# Fitting a minibinder to a pentatricopeptide repeat protein

The surface this binder covers is a run of short helices and their connecting loops, with hydrophobic side chains bordered by polar and charged ones. It belongs to a pentatricopeptide repeat protein from rosids, and the sequence may be just one domain of it. The binder is a 63-residue miniprotein that lays two helices across this face.

Target: MYGSCGLVHSAESVFNAVPAKGSLTWTAIIEAYGYNSLWQDAIKLFDEMISRKFTPNDFTFKVVLSICDQAGLTDDACRIFELMSKRYKVKISGEHYAIIIGLLNRSGRTTAAQRFIDMNNLSS

Starting binder: SRRRRRRRRRRRARRLLRRNRERADEYYEGYEDDEDAREEKAAVMALADISRQMVELAEAADD

Every structure and effect described here comes from computer prediction, with nothing measured at the bench. Each mutant is built on the best design so far and compared with it.

## The polar edge and the hydrophobic patch

The first mutant combines Arg12Lys, Asn20Ser and Tyr27Leu in helix 1 and scores level with the start, which stays in place. Lys12 gives up the arginine's hydrogen bond to target Ser66, while Ser20 gains one to target Glu31 and rests against Phe59. Leu27 touches target Leu24 as the tyrosine did. The gain and loss may cancel, but the edits cannot be separated here.

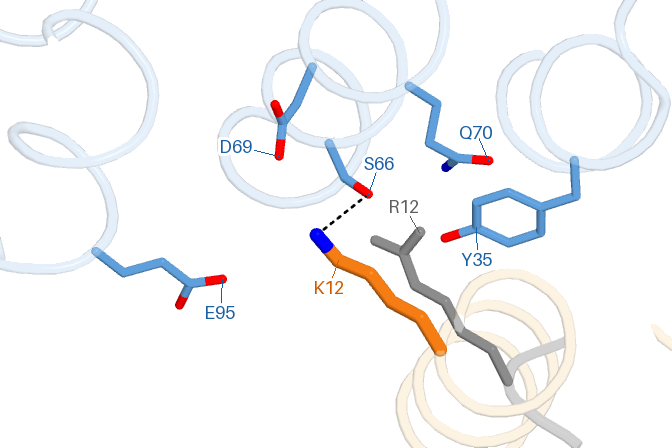
Arg12Lys near target Ser66, Asp69 and Glu95, with the old side chain in gray, the new one in orange and target residues in blue. The close-ups each come from a single predicted structure, whose polar contacts are dashed; the text goes by what most predictions agree on, which may be fewer bonds.

Leu47Tyr, in helix 2, scores below the start. The leucine sits in a hydrophobic patch formed by target Ala11, Val14, Ala28 and Ile29. With tyrosine the binder has no reliable placement, so there are no new contacts to read. A long, rigid ring with a polar tip probably fits this patch poorly.

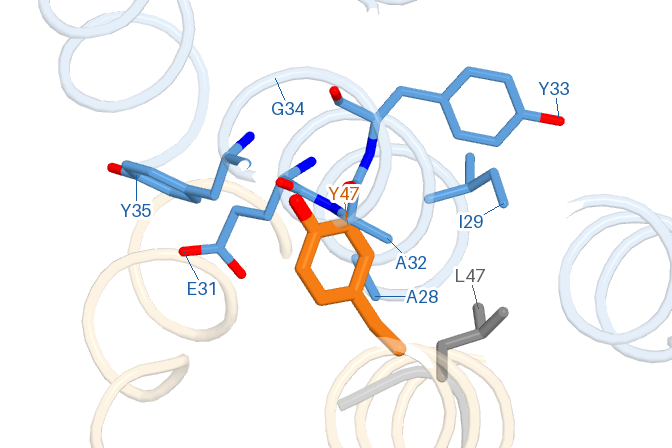
Leu47Tyr overlaid on the earlier complex, near target Ala28, Ile29 and Ala32.

Glu39Ile leaves the score essentially unchanged and is not kept. Both side chains only graze target Pro19, so this helix 2 position seems too peripheral for added hydrophobicity to help.

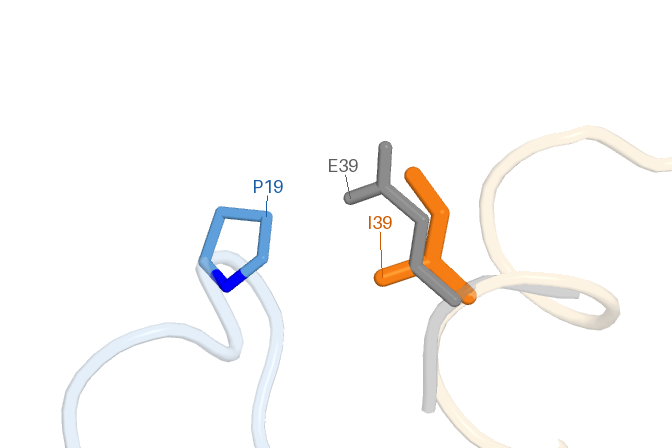
Glu39Ile beside target Pro19.

Ala46Tyr is expected to be a weaker binder than the start. The alanine lies against target Val14, and the mutant cannot be placed with confidence. There may be too little room for an aromatic ring where helix 2 passes the target.

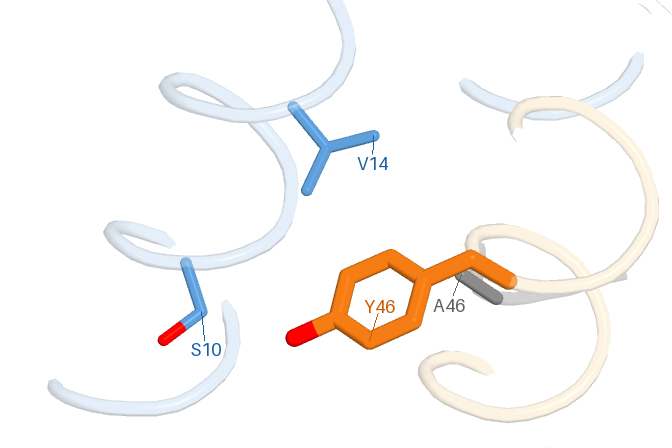
Ala46Tyr with target Ser10 and Val14.

## Helix 2 along the target loop

Glu40Gly scores below the start. The glutamate nestles against target Val18, Lys21 and Thr25 and hydrogen bonds to Thr25 and the backbone of Gly22. Glycine can do none of this with a side chain and also tends to loosen helices, either of which could explain why the docking becomes uncertain.

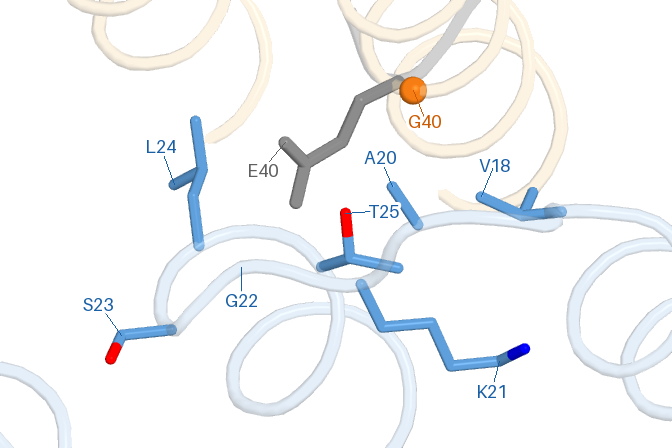
Glu40Gly at the target stretch from Val18 to Thr25.

Glu40Arg is also expected to bind more weakly, again with no dependable model of the complex. Arginine has ample length, but it donates hydrogen bonds where glutamate accepts them, and it would bring positive charge near target Lys21. Together, the two mutants suggest that the loop favors the carboxylate itself.

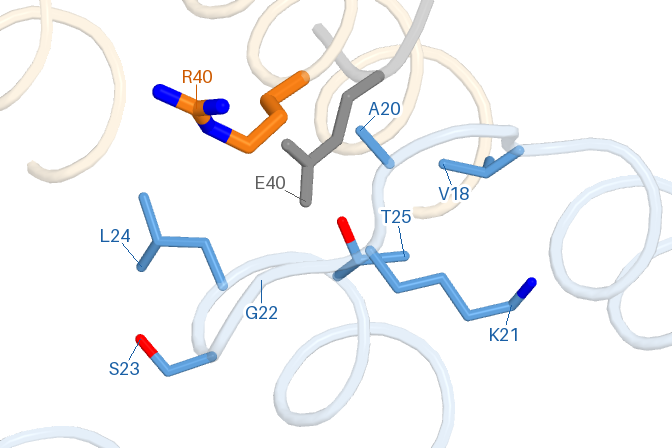
Glu40Arg with target Lys21, Gly22 and Thr25.

Combining Asp36Phe, Ala43Leu and Leu47Asn gives a score below the start. Originally Asp36 touches target Ala20, Ala43 skims Val14 and Val18, and Leu47 fills the hydrophobic patch. The mutant has no clear binding position. A polar amide in that patch is a plausible cause, though the two bulkier replacements could also contribute.

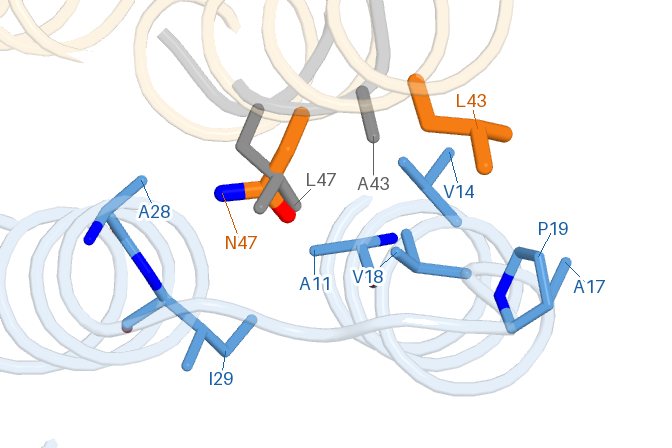
Leu47Asn and Ala43Leu overlaid on the earlier complex, near target Val14, Val18, Ala28 and Ile29.

## Helix 1 around target Phe59

Asn20Thr scores above the start and becomes the best design so far. The asparagine only brushes target Ala28, Glu31 and Phe59, whereas threonine hydrogen bonds to Glu31 and packs against Phe59. Binder Ser51 also picks up a hydrogen bond to the backbone of target Ala32. A short hydroxyl-bearing side chain seems to suit this spot. Serine made the same contacts earlier with no net gain, so either threonine's methyl group matters or serine's companion edits masked a benefit.

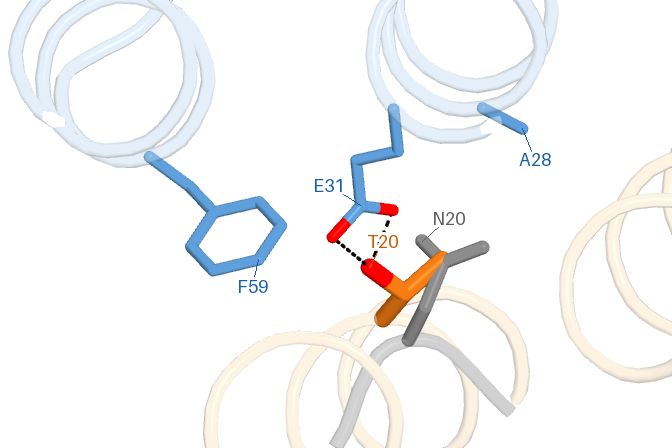
Asn20Thr among target Ala28, Glu31 and Phe59.

Arg23Leu is expected to be a much stronger binder and is carried forward along with Thr20. In the preceding design, the arginine forms a salt bridge with target Asp58 and leans on Phe59. Leucine gives up the salt bridge but touches both Leu24 and Phe59 of the target. Elsewhere, binder Tyr27 gains a hydrogen bond to target Asn57, binder Met54 reaches target Tyr35, and binder Arg5 no longer sits near the like-charged target Arg106, although the Ser51 hydrogen bond disappears. Covering two hydrophobic side chains is probably worth more here than an ion pair that competes with water.

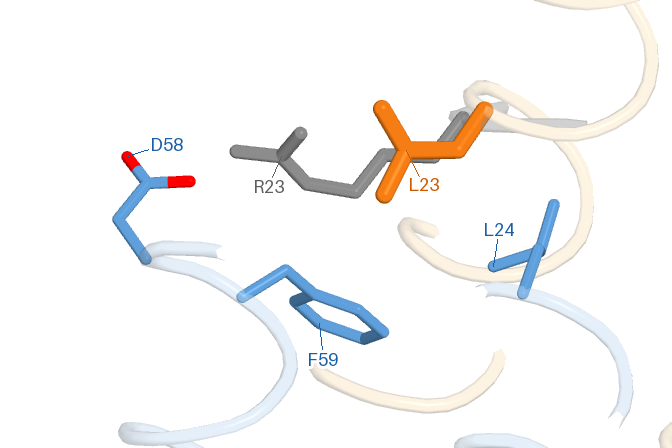
Arg23Leu with target Leu24, Asp58 and Phe59.

With Arg19His, the score stays about where it was, and the edit is dropped. Histidine lies against target Phe59 just as arginine does, suggesting that either flat group can serve. The Ser51 hydrogen bond returns without an evident benefit.

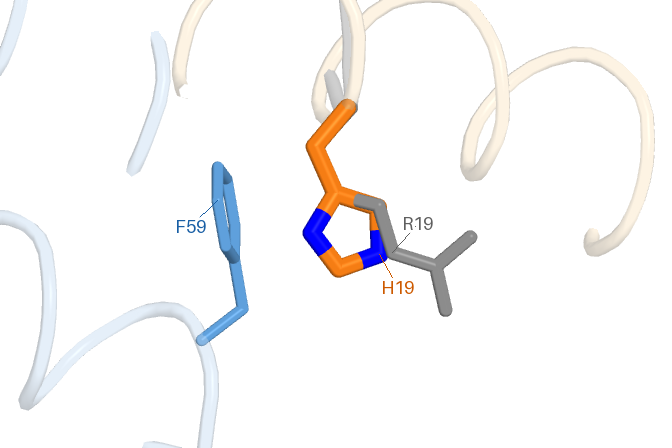
Arg19His against target Phe59.

Ala24Val likewise scores level with the best design so far and is set aside. Valine turns a glancing contact with target Leu24 into real packing, and there are small gains elsewhere, but binder Ser51 and Met54 both lose touch with target Tyr35. The changes may offset each other.

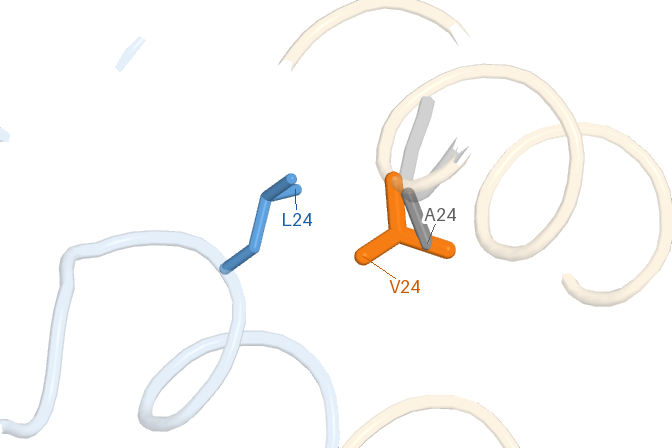
Binder Ala24Val beside target Leu24.

## The middle of the interface, around target Tyr35

Ser51Tyr scores far below the best design so far. The serine, in helix 2, touches target Tyr35, and tyrosine extends that contact to Glu31 and Ala32. Helix 1 rearranges its contacts, however: Arg12 loses target Ser66 and its salt bridge to Asp69, bonding to Gln70 instead, while Arg9 moves from Gln70 to Tyr35. The ring probably acts as a wedge, adding local contact at the expense of the overall fit.

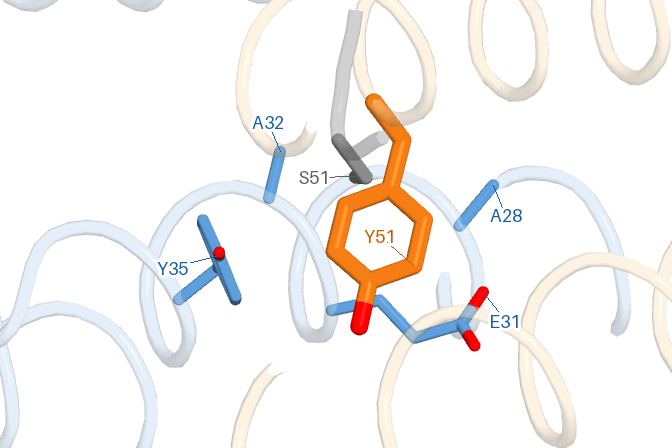
Ser51Tyr with target Glu31, Ala32 and Tyr35.

The mutant carrying Leu16Val, Leu17Phe and Arg19Leu is expected to be a far weaker binder. Before the edits, Leu16 and Arg19 rest on target Phe59, and Leu17 on Glu31 and Tyr35. Afterward, no trustworthy complex emerges. All three replacements are hydrophobic, so shape may be the problem, but no single edit can be blamed.

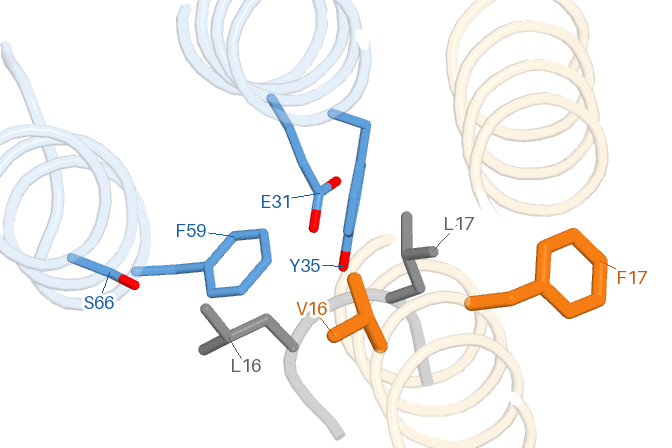
Leu16Val and Leu17Phe near target Glu31, Tyr35 and Phe59.

Tyr28His, Leu47Ala and Leu57Ile together score far below the best design so far, and the binder docks differently. Positions 28 and 57 go from faint contact to no consistent contact. Ala47 reaches only target Val14, losing Ala11, Ala28 and Ile29. Underfilling the patch is the likeliest explanation, although this mutant does not isolate it.

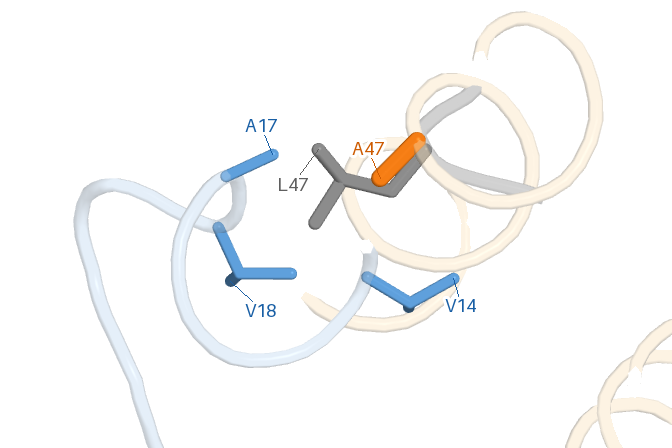
Leu47Ala near target Val14, Ala17 and Val18, with the two designs superimposed.

Glu39Gln, Val44Ile and Met54Ile give a score above the best design so far, and all three are carried forward. Gln39 still only grazes target Pro19, and Ile44 covers Leu24 and Thr25 as valine did. Ile54 keeps the methionine's contacts with target Leu7, Ala32, Tyr35 and Asn36 but loses Val8, and the Ser51 hydrogen bond returns. These contacts do not clearly explain the gain. The isoleucines may fit more snugly, but the credit belongs to the set.

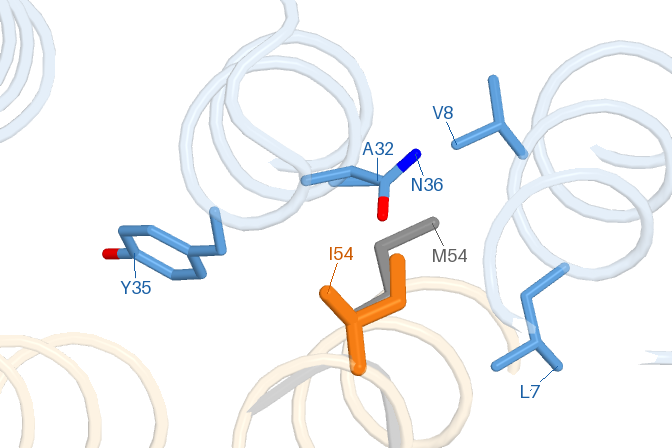
Met54Ile among target Leu7, Val8, Ala32, Tyr35 and Asn36.

Leu23Phe, Tyr27Trp and Leu47Phe make a mutant expected to bind far more weakly. The original residues cover target Leu24 and Phe59, hydrogen bond to Asn57, and fill the patch around Val14. With all three enlarged, the binder's position is uncertain. Crowding seems likely and would agree with Leu47Tyr, though each edit's share is unknown.

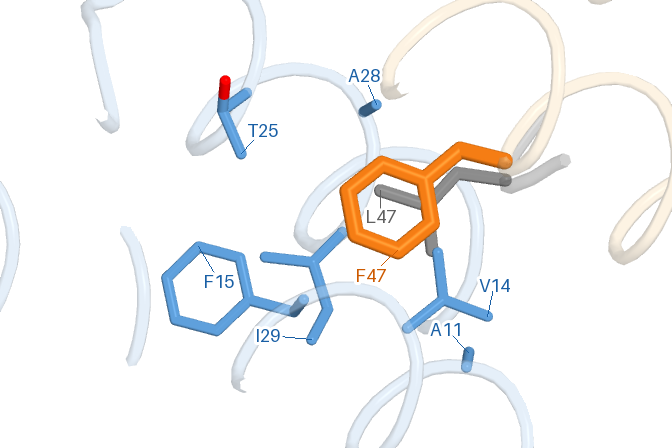
Leu47Phe with target Ala11, Val14, Ala28 and Ile29.

## The rim near target Gly3

The combination of Arg4Glu, Ala46Glu and Leu57Arg scores about the same as the best design so far and is not adopted. Position 4 makes no lasting target contact with either charge. Glu46 keeps the contact with target Val14, so in this setting the site accepts a flexible side chain larger than alanine. Arg57 replaces leucine's packing on target Gly3 with a hydrogen bond to its backbone and also lies along Leu7.

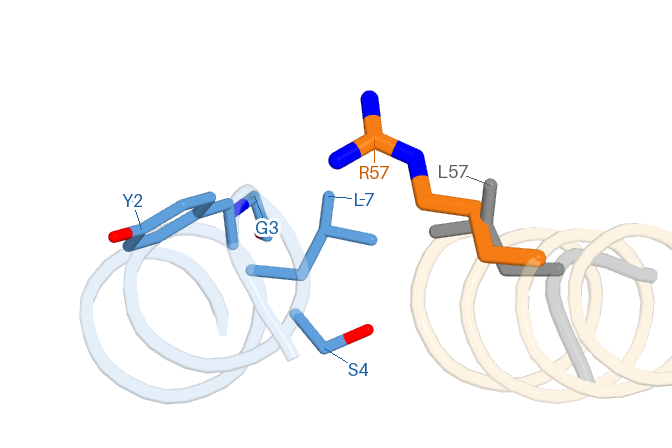
Leu57Arg near target Gly3, Ser4 and Leu7, in the triple mutant.

Leu57Arg alone also leaves the score about even, so leucine stays. Arginine makes the same Gly3 hydrogen bond and Leu7 contact as before. At the rim, such a bond probably gains little over bonding to water. This also suggests that Arg4Glu and Ala46Glu have little combined effect.

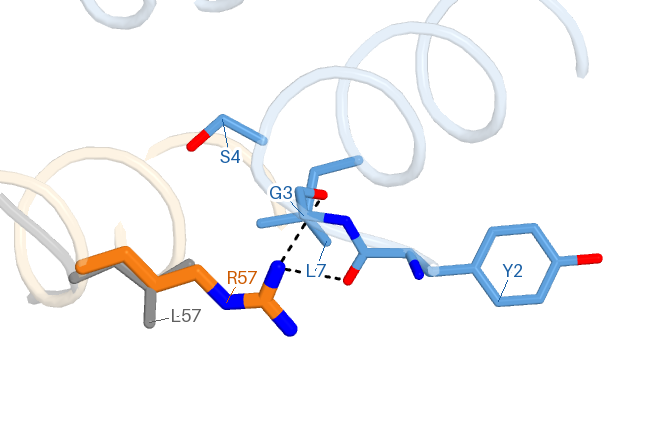
Leu57Arg on its own, near target Gly3, Ser4 and Leu7.

## What this surface wants from a binder

The best design overall carries Asn20Thr, Arg23Leu, Glu39Gln, Val44Ile and Met54Ile. It scores far above the start, and its interface is predicted with confidence.

Final binder: SRRRRRRRRRRRARRLLRRTRELADEYYEGYEDDEDARQEKAAIMALADISRQIVELAEAADD

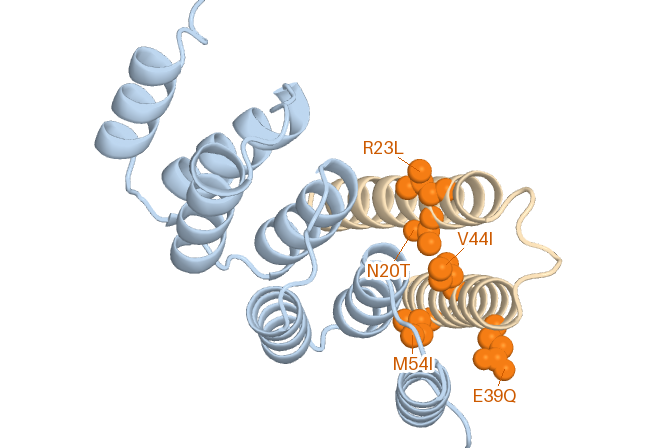
The final complex, with the target in pale blue, the binder in pale orange and side chains that differ from the start as orange spheres.

On helix 2, the predictions favor glutamate at binder position 40 to hydrogen bond with the target loop, and leucine at 47 to fill the patch of target Ala11, Val14, Ala28 and Ile29. Serine is preferred to tyrosine at 51, beside target Tyr35. Isoleucines at 44 and 54 are favored as part of a set with Gln39.

On helix 1, they favor threonine at 20, which serves both target Glu31 and Phe59, and leucine at 23, which spans target Leu24 and Phe59 and gives the largest predicted gain from one edit. Leu16 and Leu17 are best retained, though they were changed only as part of a group. Binder positions 19, 24, 39 and 57 tolerate the single edits tried, with no clear reward.

The predictions argue against tyrosine at 46, 47 or 51, against removing or reversing the charge at 40 with glycine or arginine, and, less directly, against a small or polar residue at 47. Overall they favor medium-sized aliphatic side chains on the hydrophobic patches, with hydrogen-bonding groups where the target offers a close partner.